# Mutations in an antibody Fv designed against a cystatin domain-containing protein

The target is a cystatin domain-containing protein from Cyclophyllidea.

Target sequence: MAMPGGLSKPTCPSAEMKQRLTPTVAAYLKYQLGVEPKHVKIVALSSQIVNGTVYFLKVQHDKGVCHMRVHEELPANGGNLVVENYKEATCSEPLTFF

Starting Fv, numbered sequentially along each chain: VH: QVQLVQSGAEVKKPGASVKVSCKASGYTFTSSYINWMRQAPGQGLEWMGWIYPLDGVTKYADKFQGRVTFTLDTSISTAYMELSRLRSDDTAVYYCARSKLFRPYLDYWGQGTLVTVSS VL: DVVMTQSPLSLPVTLGQPASISCRSSQSLEFLGGDTYLHWYLQKPGQSPQLLIYKVSNRASGVPDRFSGSGSGTDFTLKISRVEAEDVGVYYCMQSLFRLFTFGQGTKLEIK

Predicted starting complex, target first:
Amino acid sequence: MAMPGGLSKPTCPSAEMKQRLTPTVAAYLKYQLGVEPKHVKIVALSSQIVNGTVYFLKVQHDKGVCHMRVHEELPANGGNLVVENYKEATCSEPLTFF
Amino acid sequence: QVQLVQSGAEVKKPGASVKVSCKASGYTFTSSYINWMRQAPGQGLEWMGWIYPLDGVTKYADKFQGRVTFTLDTSISTAYMELSRLRSDDTAVYYCARSKLFRPYLDYWGQGTLVTVSS
Amino acid sequence: DVVMTQSPLSLPVTLGQPASISCRSSQSLEFLGGDTYLHWYLQKPGQSPQLLIYKVSNRASGVPDRFSGSGSGTDFTLKISRVEAEDVGVYYCMQSLFRLFTFGQGTKLEIK
């Protein structure tokens, strides 16, 4: 379903995107799980341009699958990665705006 | 309806061990953490740790590390807390409570189990 | 360890009057700019604790709108706009950073 602001179709993230996003994803998973996550893998990504870029990520890890909403702020605003939302998911569950 | 039902009150002597059960119903047992807390008479709540039933991973609060063990019997959707080398200051009501993955707050609590440690 | 400090520890209130309980943490309860994991529980006399407010300001299911939570960083407040008899009990704040849970000492609310 198309969303305002041009949410992209899900794709496999590039090596550059994995390198940039995985540390934040893994840190947030540790925060939520209470232990260091194992086998963290971003398996799908959709994005939306909104005062920077919002990424909707499908993430696999040793305890399951989740979807994670990560906002990359514009460089003018510090360029920080902020986790805005997350939810439990299944492997087959499609990425959507949330 | 989500329920956590705990085993009955226990009276123990110093040096003994106690094992409290917490039977879950109304949700998928493996999809949520089971947390353990205690409350000494007239005192506040103290977190003891949690177990994640999907993979059996545990976390113990530092104060209880080495004295407490969390175990499971997933075939009957039951979690257990065993506290060893009991002292009189372990007299408390022990609670189990659920927290969901990605929701680290305690949404459903058991009724509590009074453990009395006395000579 | 994150230390949670509540004040007051005892809170006598006249029925129908407002009440306010403060909770302070020894470090910020924010991580990666996202949710703030500060929660409030009510333990009524003779009962198990029950979730009242989660993530600072979200009321749990069935909690009346006279209860509200606010705050950020290290300073948080629970307010009851008009205290009713059923509000008697001990109120606890709890932080849940990295699932290492810590409760405040509790605030006993009584009708005077």

None of these binders has been made or assayed, and all structures and outcomes are predictions.

## 1. Heavy p.Trp50Asn and light p.Asp35Ile

In the starting design, which is the first reference, heavy Trp50 in CDR-H2 rests against target Gly34. Light Asp35 in CDR-L1 grazes target Tyr28, Tyr31 and Tyr86. The mutant ranks far lower and is dropped. It yields no reliable binding pose, so new contacts cannot be assigned. Losing the broad indole surface may be costly, but either mutation could be responsible.

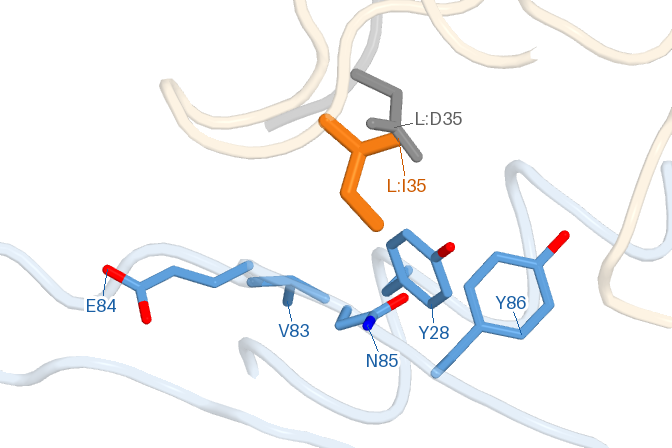
Light p.Asp35Ile near target Tyr28 and Val83 to Tyr86, with the old side chain gray, the new one orange and target residues blue. In every panel, a dashed line is a polar contact in that particular model; some don't hold up in repeat predictions, and the text doesn't count them.

## 2. Light p.Gly34Val and light p.Phe98Asn

Light Gly34 in CDR-L1 has marginal contact with target Val82 and Val83, while light Phe98 in CDR-L3 lies against target Lys30 and Tyr31. The mutant ranks about level with the reference, which is retained. Light Val34 meets target Val83 and Glu84, light Asn98 touches only target Tyr31, and light Tyr37 loses its hydrogen bond to target Tyr86. Gains and losses may cancel.

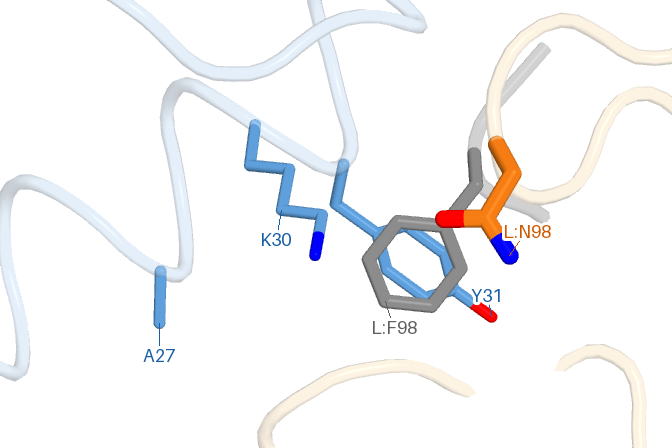
Light p.Phe98Asn beside target Ala27, Lys30 and Tyr31.

## 3. Heavy p.Tyr33Ile and heavy p.Leu101Val

Heavy Tyr33 in CDR-H1 hydrogen-bonds to the backbone of target Leu33, and heavy Leu101 in CDR-H3 contacts target Leu33 and Glu88. This pair ranks far lower and is discarded. The Fv cannot be placed on the target with confidence. Isoleucine lacks the hydroxyl and valine has less reach than leucine, so both could loosen the hold around target Leu33.

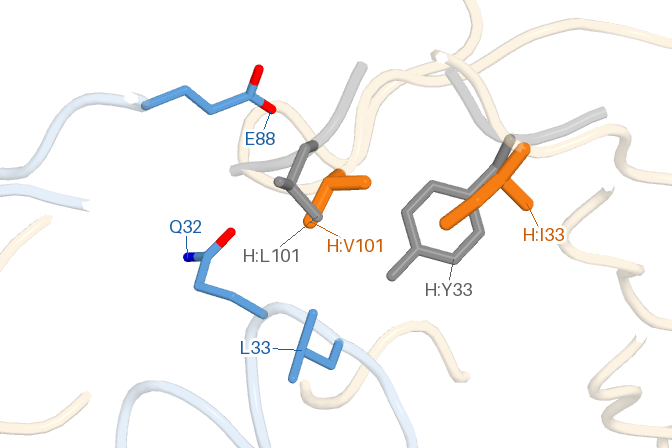
Heavy p.Leu101Val and p.Tyr33Ile with target Gln32, Leu33 and Glu88.

## 4. Heavy p.Arg103Glu

Heavy Arg103 in CDR-H3 only brushes target Gln32 and Tyr86. With the charge reversed, the mutant ranks higher and becomes the reference. Heavy Glu103 makes just a faint contact with target Tyr86, so direct contacts do not explain the gain. A shorter, acidic side chain may suit the loop's surroundings better.

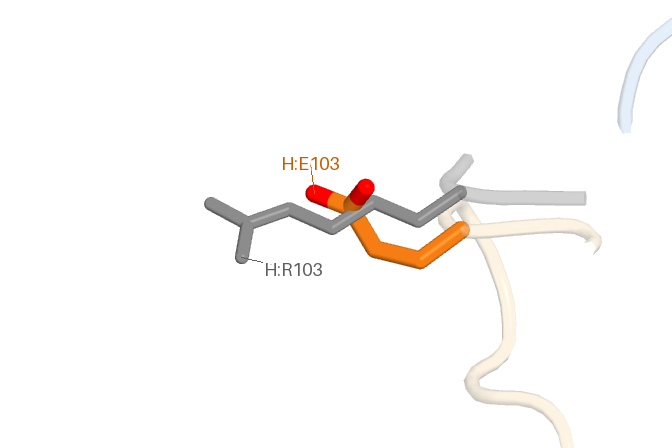
Heavy p.Arg103Glu, with no target residue near enough to be drawn.

## 5. Heavy p.Phe102Leu and light p.Asp35Phe

Heavy Phe102 in CDR-H3 sits among target Leu29, Gln32, Cys66, Tyr86 and Glu88, with a backbone hydrogen bond to Tyr86. Light Asp35 now has a backbone hydrogen bond to target Tyr31. The mutant ranks far higher, and both mutations are carried forward.

Heavy Leu102 gives up target Leu29 and Cys66 but adds a backbone hydrogen bond to Gln32. Light Phe35 lies against target Asn85 and Tyr86, with backbone hydrogen bonds to Tyr28 and Tyr31. Nearby, heavy Glu103 now contacts and hydrogen-bonds to target Tyr86, and heavy Leu101 reaches target Lys63. A closer fit around target Tyr86 probably contributes, although neither mutation can be credited alone.

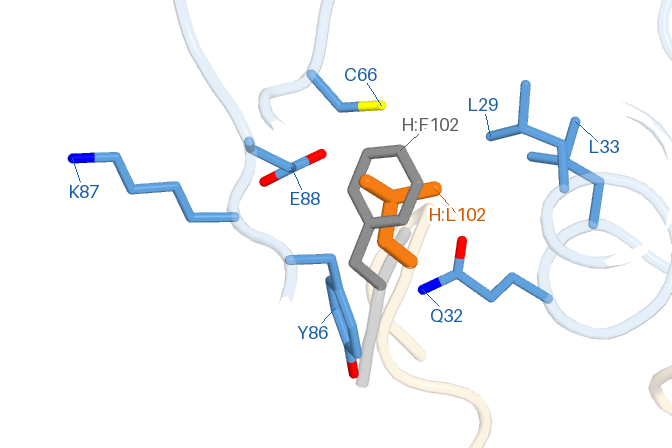
Heavy p.Phe102Leu among target Leu29, Gln32, Cys66, Tyr86 and Glu88.

## 6. Heavy p.Val57Asp and light p.Gly34Val

Heavy Val57 in CDR-H2 scarcely reaches target Val35, and light Gly34 shares a main-chain hydrogen bond with target Val83. The combination ranks higher and becomes the reference.

Heavy Asp57 forms a salt bridge with target Lys63, which already pairs with heavy Asp55. Light Val34 keeps the main-chain bond and adds contact with target Glu84, while light Phe35 loses its backbone hydrogen bonds. The new charge pair is a plausible source of the gain, since the valine brings no net benefit in mutant 2, but its partner mutation and background differ there.

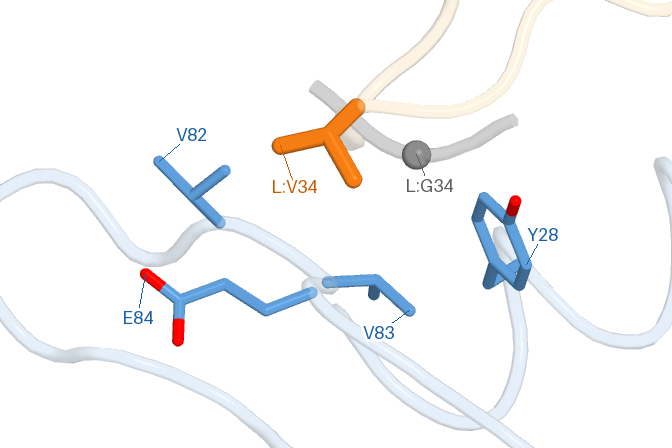
Light p.Gly34Val beside target Tyr28, Val82, Val83 and Glu84.

## 7. Heavy p.Glu103Ala and light p.Leu97Phe

Heavy Glu103 touches and hydrogen-bonds to target Tyr86, and light Leu97 in CDR-L3 leans on target Tyr31. The mutant ranks lower, leaving the reference unchanged. Heavy Ala103 merely grazes target Gln32, whereas light Phe97 still meets target Tyr31. Alanine has no group to replace the carboxylate's hydrogen bond, which may explain the decline, though the bulkier phenylalanine could share the blame.

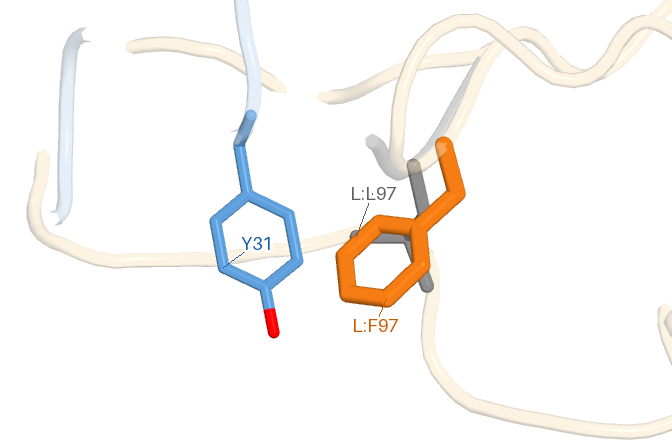
Light p.Leu97Phe next to target Tyr31.

## 8. Heavy p.Leu54Gln

Heavy Leu54 in CDR-H2 is in slight contact with target Lys63. The ranking is essentially unchanged, and the mutation is not adopted. Heavy Gln54 hydrogen-bonds to the backbone of target Asp62 and lies along Lys63. The new bond may do little more than replace one with water.

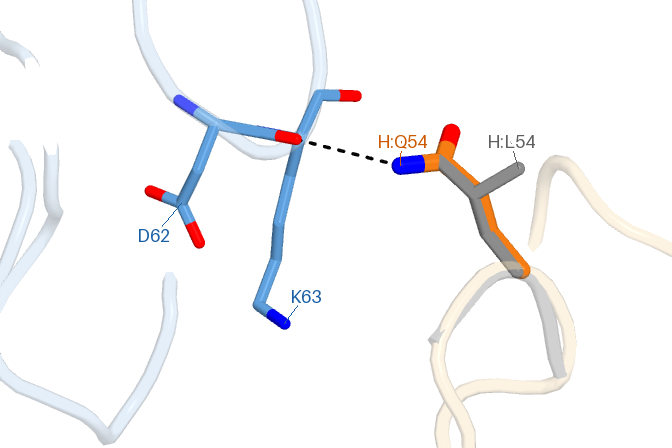
Heavy p.Leu54Gln beside target Asp62 and Lys63.

## 9. Light p.Arg99Tyr

Light Arg99 in CDR-L3 hydrogen-bonds to the backbone of target Gln32 and contacts Leu33 and Gly34, where a target helix ends. The mutant ranks far lower and is rejected. No dependable pose emerges. Arginine's flexible, positively charged side chain probably suits the free carbonyls at a helix end, where a rigid ring may not fit.

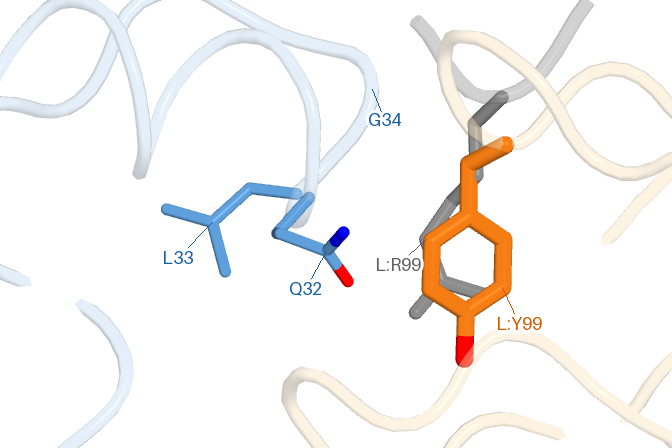
Light p.Arg99Tyr with target Gln32, Leu33 and Gly34.

## 10. Light p.Leu32Ile and light p.Arg99Gln

Light Leu32 in CDR-L1 covers target Ala27 and Tyr28 and makes a main-chain hydrogen bond with target Val83. Light Arg99 engages target Gln32 to Gly34. Together the mutations rank far lower, and the reference stands.

Light Ile32 touches target Tyr28 and Asn85 but loses Ala27 and the bond to Val83. Light Gln99 reproduces the arginine's contacts without its charge. Heavy Leu102 and Glu103 also lose their hydrogen bonds. Branching near the backbone may disturb CDR-L1, or the missing charge may matter; the two effects are not separated.

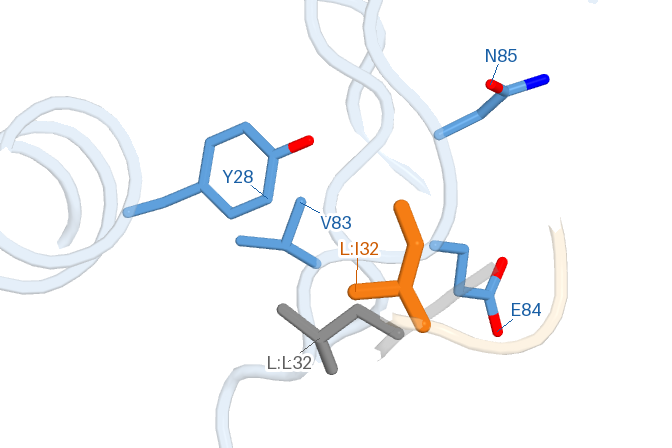
Light p.Leu32Ile near target Tyr28 and Val83 to Asn85, with the old binder superposed on the new pose.

## 11. Heavy p.Tyr33Phe

Heavy Tyr33 rests on target Leu33 and hydrogen-bonds to its backbone. Without the hydroxyl, the mutant ranks far lower and is not kept. Heavy Phe33 still touches target Leu33 but cannot form the bond, and heavy Trp50 loses contact with target Gly34 and Val35. This isolated change suggests that the hydroxyl anchors the heavy chain at the end of the target helix.

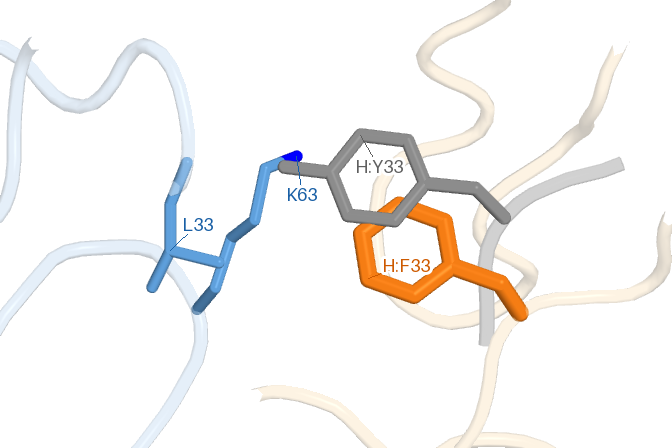
Heavy p.Tyr33Phe with target Leu33 and Lys63.

## 12. Heavy p.Tyr52Gln and light p.Phe98Glu

Heavy Tyr52 in CDR-H2 lies against target Lys63. Light Phe98 contacts target Lys30 and Tyr31 and shares a main-chain hydrogen bond with the latter. This mutant ranks lower and is set aside. Heavy Gln52 hardly reaches target Lys63, while light Glu98 touches and hydrogen-bonds to target Tyr31 but loses Lys30 and the main-chain bond. New polar contacts apparently fail to make up for the loss of one or both rings.

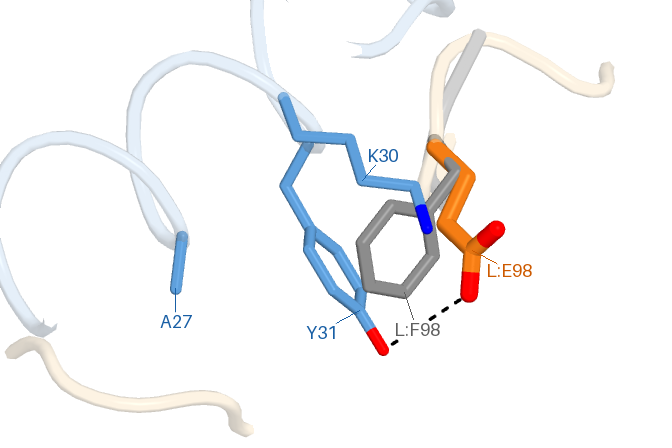
Light p.Phe98Glu beside target Ala27, Lys30 and Tyr31.

## 13. Light p.Phe35Asp and light p.Phe98Asn

Light Phe35 covers target Asn85 and Tyr86, and light Phe98 covers target Lys30 and Tyr31. The double mutant ranks far lower, so both phenylalanines stay. Light Asp35 hydrogen-bonds to target Tyr86, while heavy Glu103 loses its hold on that residue. Light Asn98 touches only target Tyr31. Because p.Phe98Asn is tolerated in mutant 2, albeit in another background, the aspartate is the likelier cause. It may compete with heavy Glu103 for the same tyrosine.

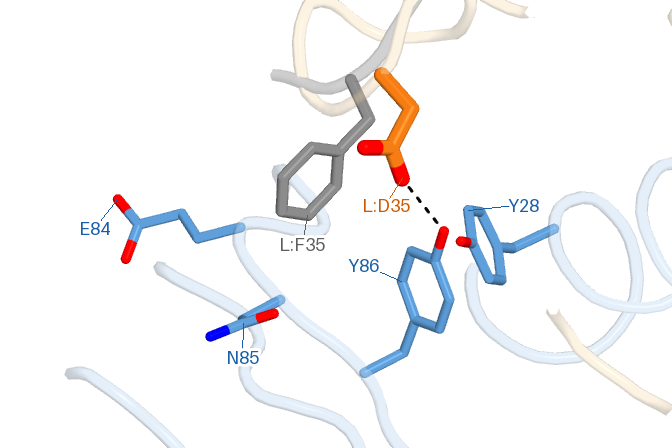
Light p.Phe35Asp with target Tyr28, Glu84, Asn85 and Tyr86.

## 14. Light p.Phe31Trp and light p.Arg99Asn

Light Phe31 in CDR-L1 nestles against target Ala27, Tyr28 and Tyr31. Light Arg99 bonds to the backbone of target Gln32 and touches Leu33 and Gly34. The result ranks far lower and is not retained.

Light Trp31 loses target Ala27, and light Asn99 engages only target Leu33, bonding to its backbone. Heavy Tyr33 and Trp50 lose target Leu33 and Gly34, respectively. Asparagine may be too short to preserve the arrangement at the helix end, though the larger tryptophan could also shift the pose.

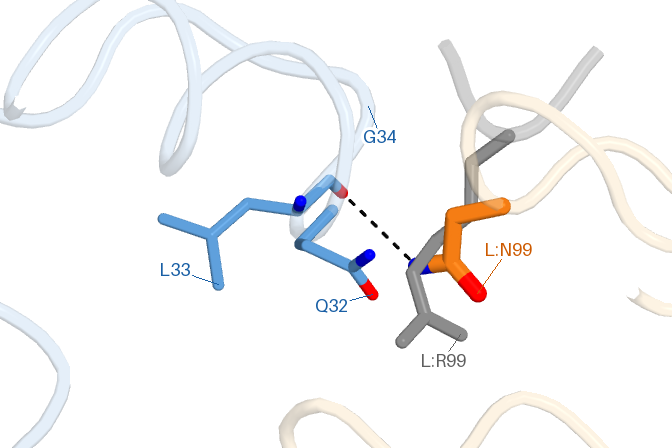
Light p.Arg99Asn with target Gln32, Leu33 and Gly34.

## 15. Heavy p.Tyr33Phe and light p.Gly33Ile

Heavy Tyr33 holds target Leu33 through packing and a hydrogen bond, while light Gly33 in CDR-L1 skims target Tyr28, Val82 and Val83. The mutant ranks far lower than the reference, which remains in place. Light Ile33 gains contact with target Tyr28, Val83 and Tyr86, but heavy Phe33 scarcely meets target Leu33. Given mutant 11, the missing hydroxyl is probably enough to explain the fall, and the isoleucine does not rescue it.

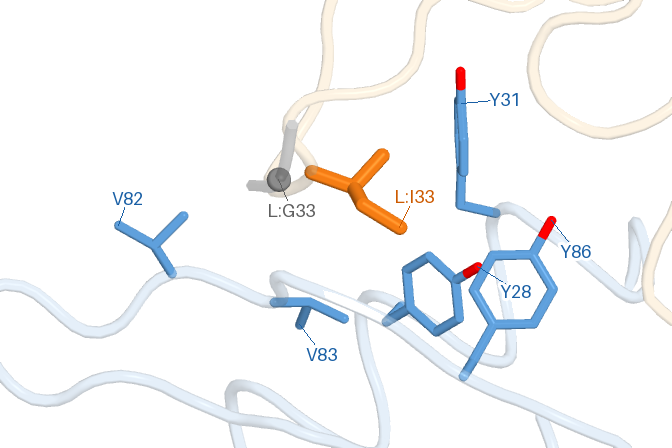
Light p.Gly33Ile among target Tyr28, Tyr31, Val82, Val83 and Tyr86.

## 16. Heavy p.Leu102Phe and light p.Phe35Asp

Heavy Leu102 contacts target Gln32, Tyr86 and Glu88, with a backbone hydrogen bond to Gln32, and light Phe35 rests on target Asn85 and Tyr86. With both starting residues restored, the mutant ranks far lower and is discarded.

Heavy Phe102 regains target Leu29 and Cys66 but lacks the bond to Gln32. Light Asp35 hydrogen-bonds to target Tyr86, and heavy Glu103 again loses its own bond there. The result mirrors mutant 5 and supports the inference that the arrangement around this tyrosine matters.

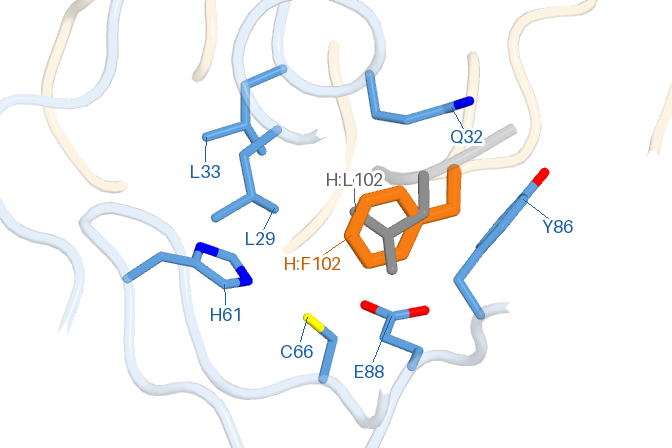
Heavy p.Leu102Phe among target Leu29, Gln32, Cys66, Tyr86 and Glu88.

## The final design and what the target favors

The best design is mutant 6, which ranks far higher than the start and has a confidently predicted interface. It carries heavy p.Val57Asp, p.Phe102Leu and p.Arg103Glu, with light p.Gly34Val and p.Asp35Phe.

Final Fv: VH: QVQLVQSGAEVKKPGASVKVSCKASGYTFTSSYINWMRQAPGQGLEWMGWIYPLDGDTKYADKFQGRVTFTLDTSISTAYMELSRLRSDDTAVYYCARSKLLEPYLDYWGQGTLVTVSS VL: DVVMTQSPLSLPVTLGQPASISCRSSQSLEFLGVFTYLHWYLQKPGQSPQLLIYKVSNRASGVPDRFSGSGSGTDFTLKISRVEAEDVGVYYCMQSLFRLFTFGQGTKLEIK

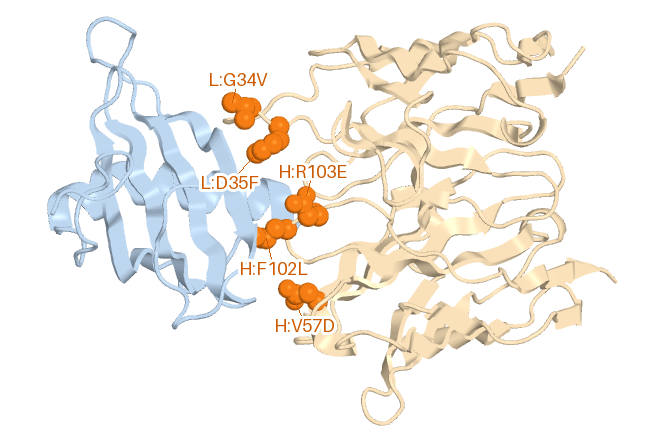
The whole final complex, with the target pale blue, the binder pale orange and side chains that differ from the start as orange spheres.

At the helix end formed by target Gln32 to Gly34, the predictions favor side chains that hydrogen-bond to the backbone. Single mutations make the clearest case for heavy Tyr33 and light Arg99, and heavy Trp50 packs alongside them. Along the helix, target Ala27, Tyr28, Lys30 and Tyr31 are covered by a nonpolar group of light Phe31, Leu32, Leu97 and Phe98, although these positions are varied only in double mutants.

Around target Tyr86, the favored combination is leucine at heavy 102, glutamate at heavy 103 and phenylalanine at light 35, with further hydrogen bonds from light Tyr37 and Lys55. The main chain of light Leu32 and Val34 pairs with target Val83. Target Lys63 is met by the acidic heavy Asp55 and Asp57 and the ring of heavy Tyr52.

The predictions disfavor removing the hydroxyl of heavy Tyr33, replacing light Arg99, returning aspartate to light 35, and most combinations that exchange interface rings for smaller polar groups. An added contact does not by itself improve predicted binding, especially when an existing hydrogen bond to the target backbone is lost.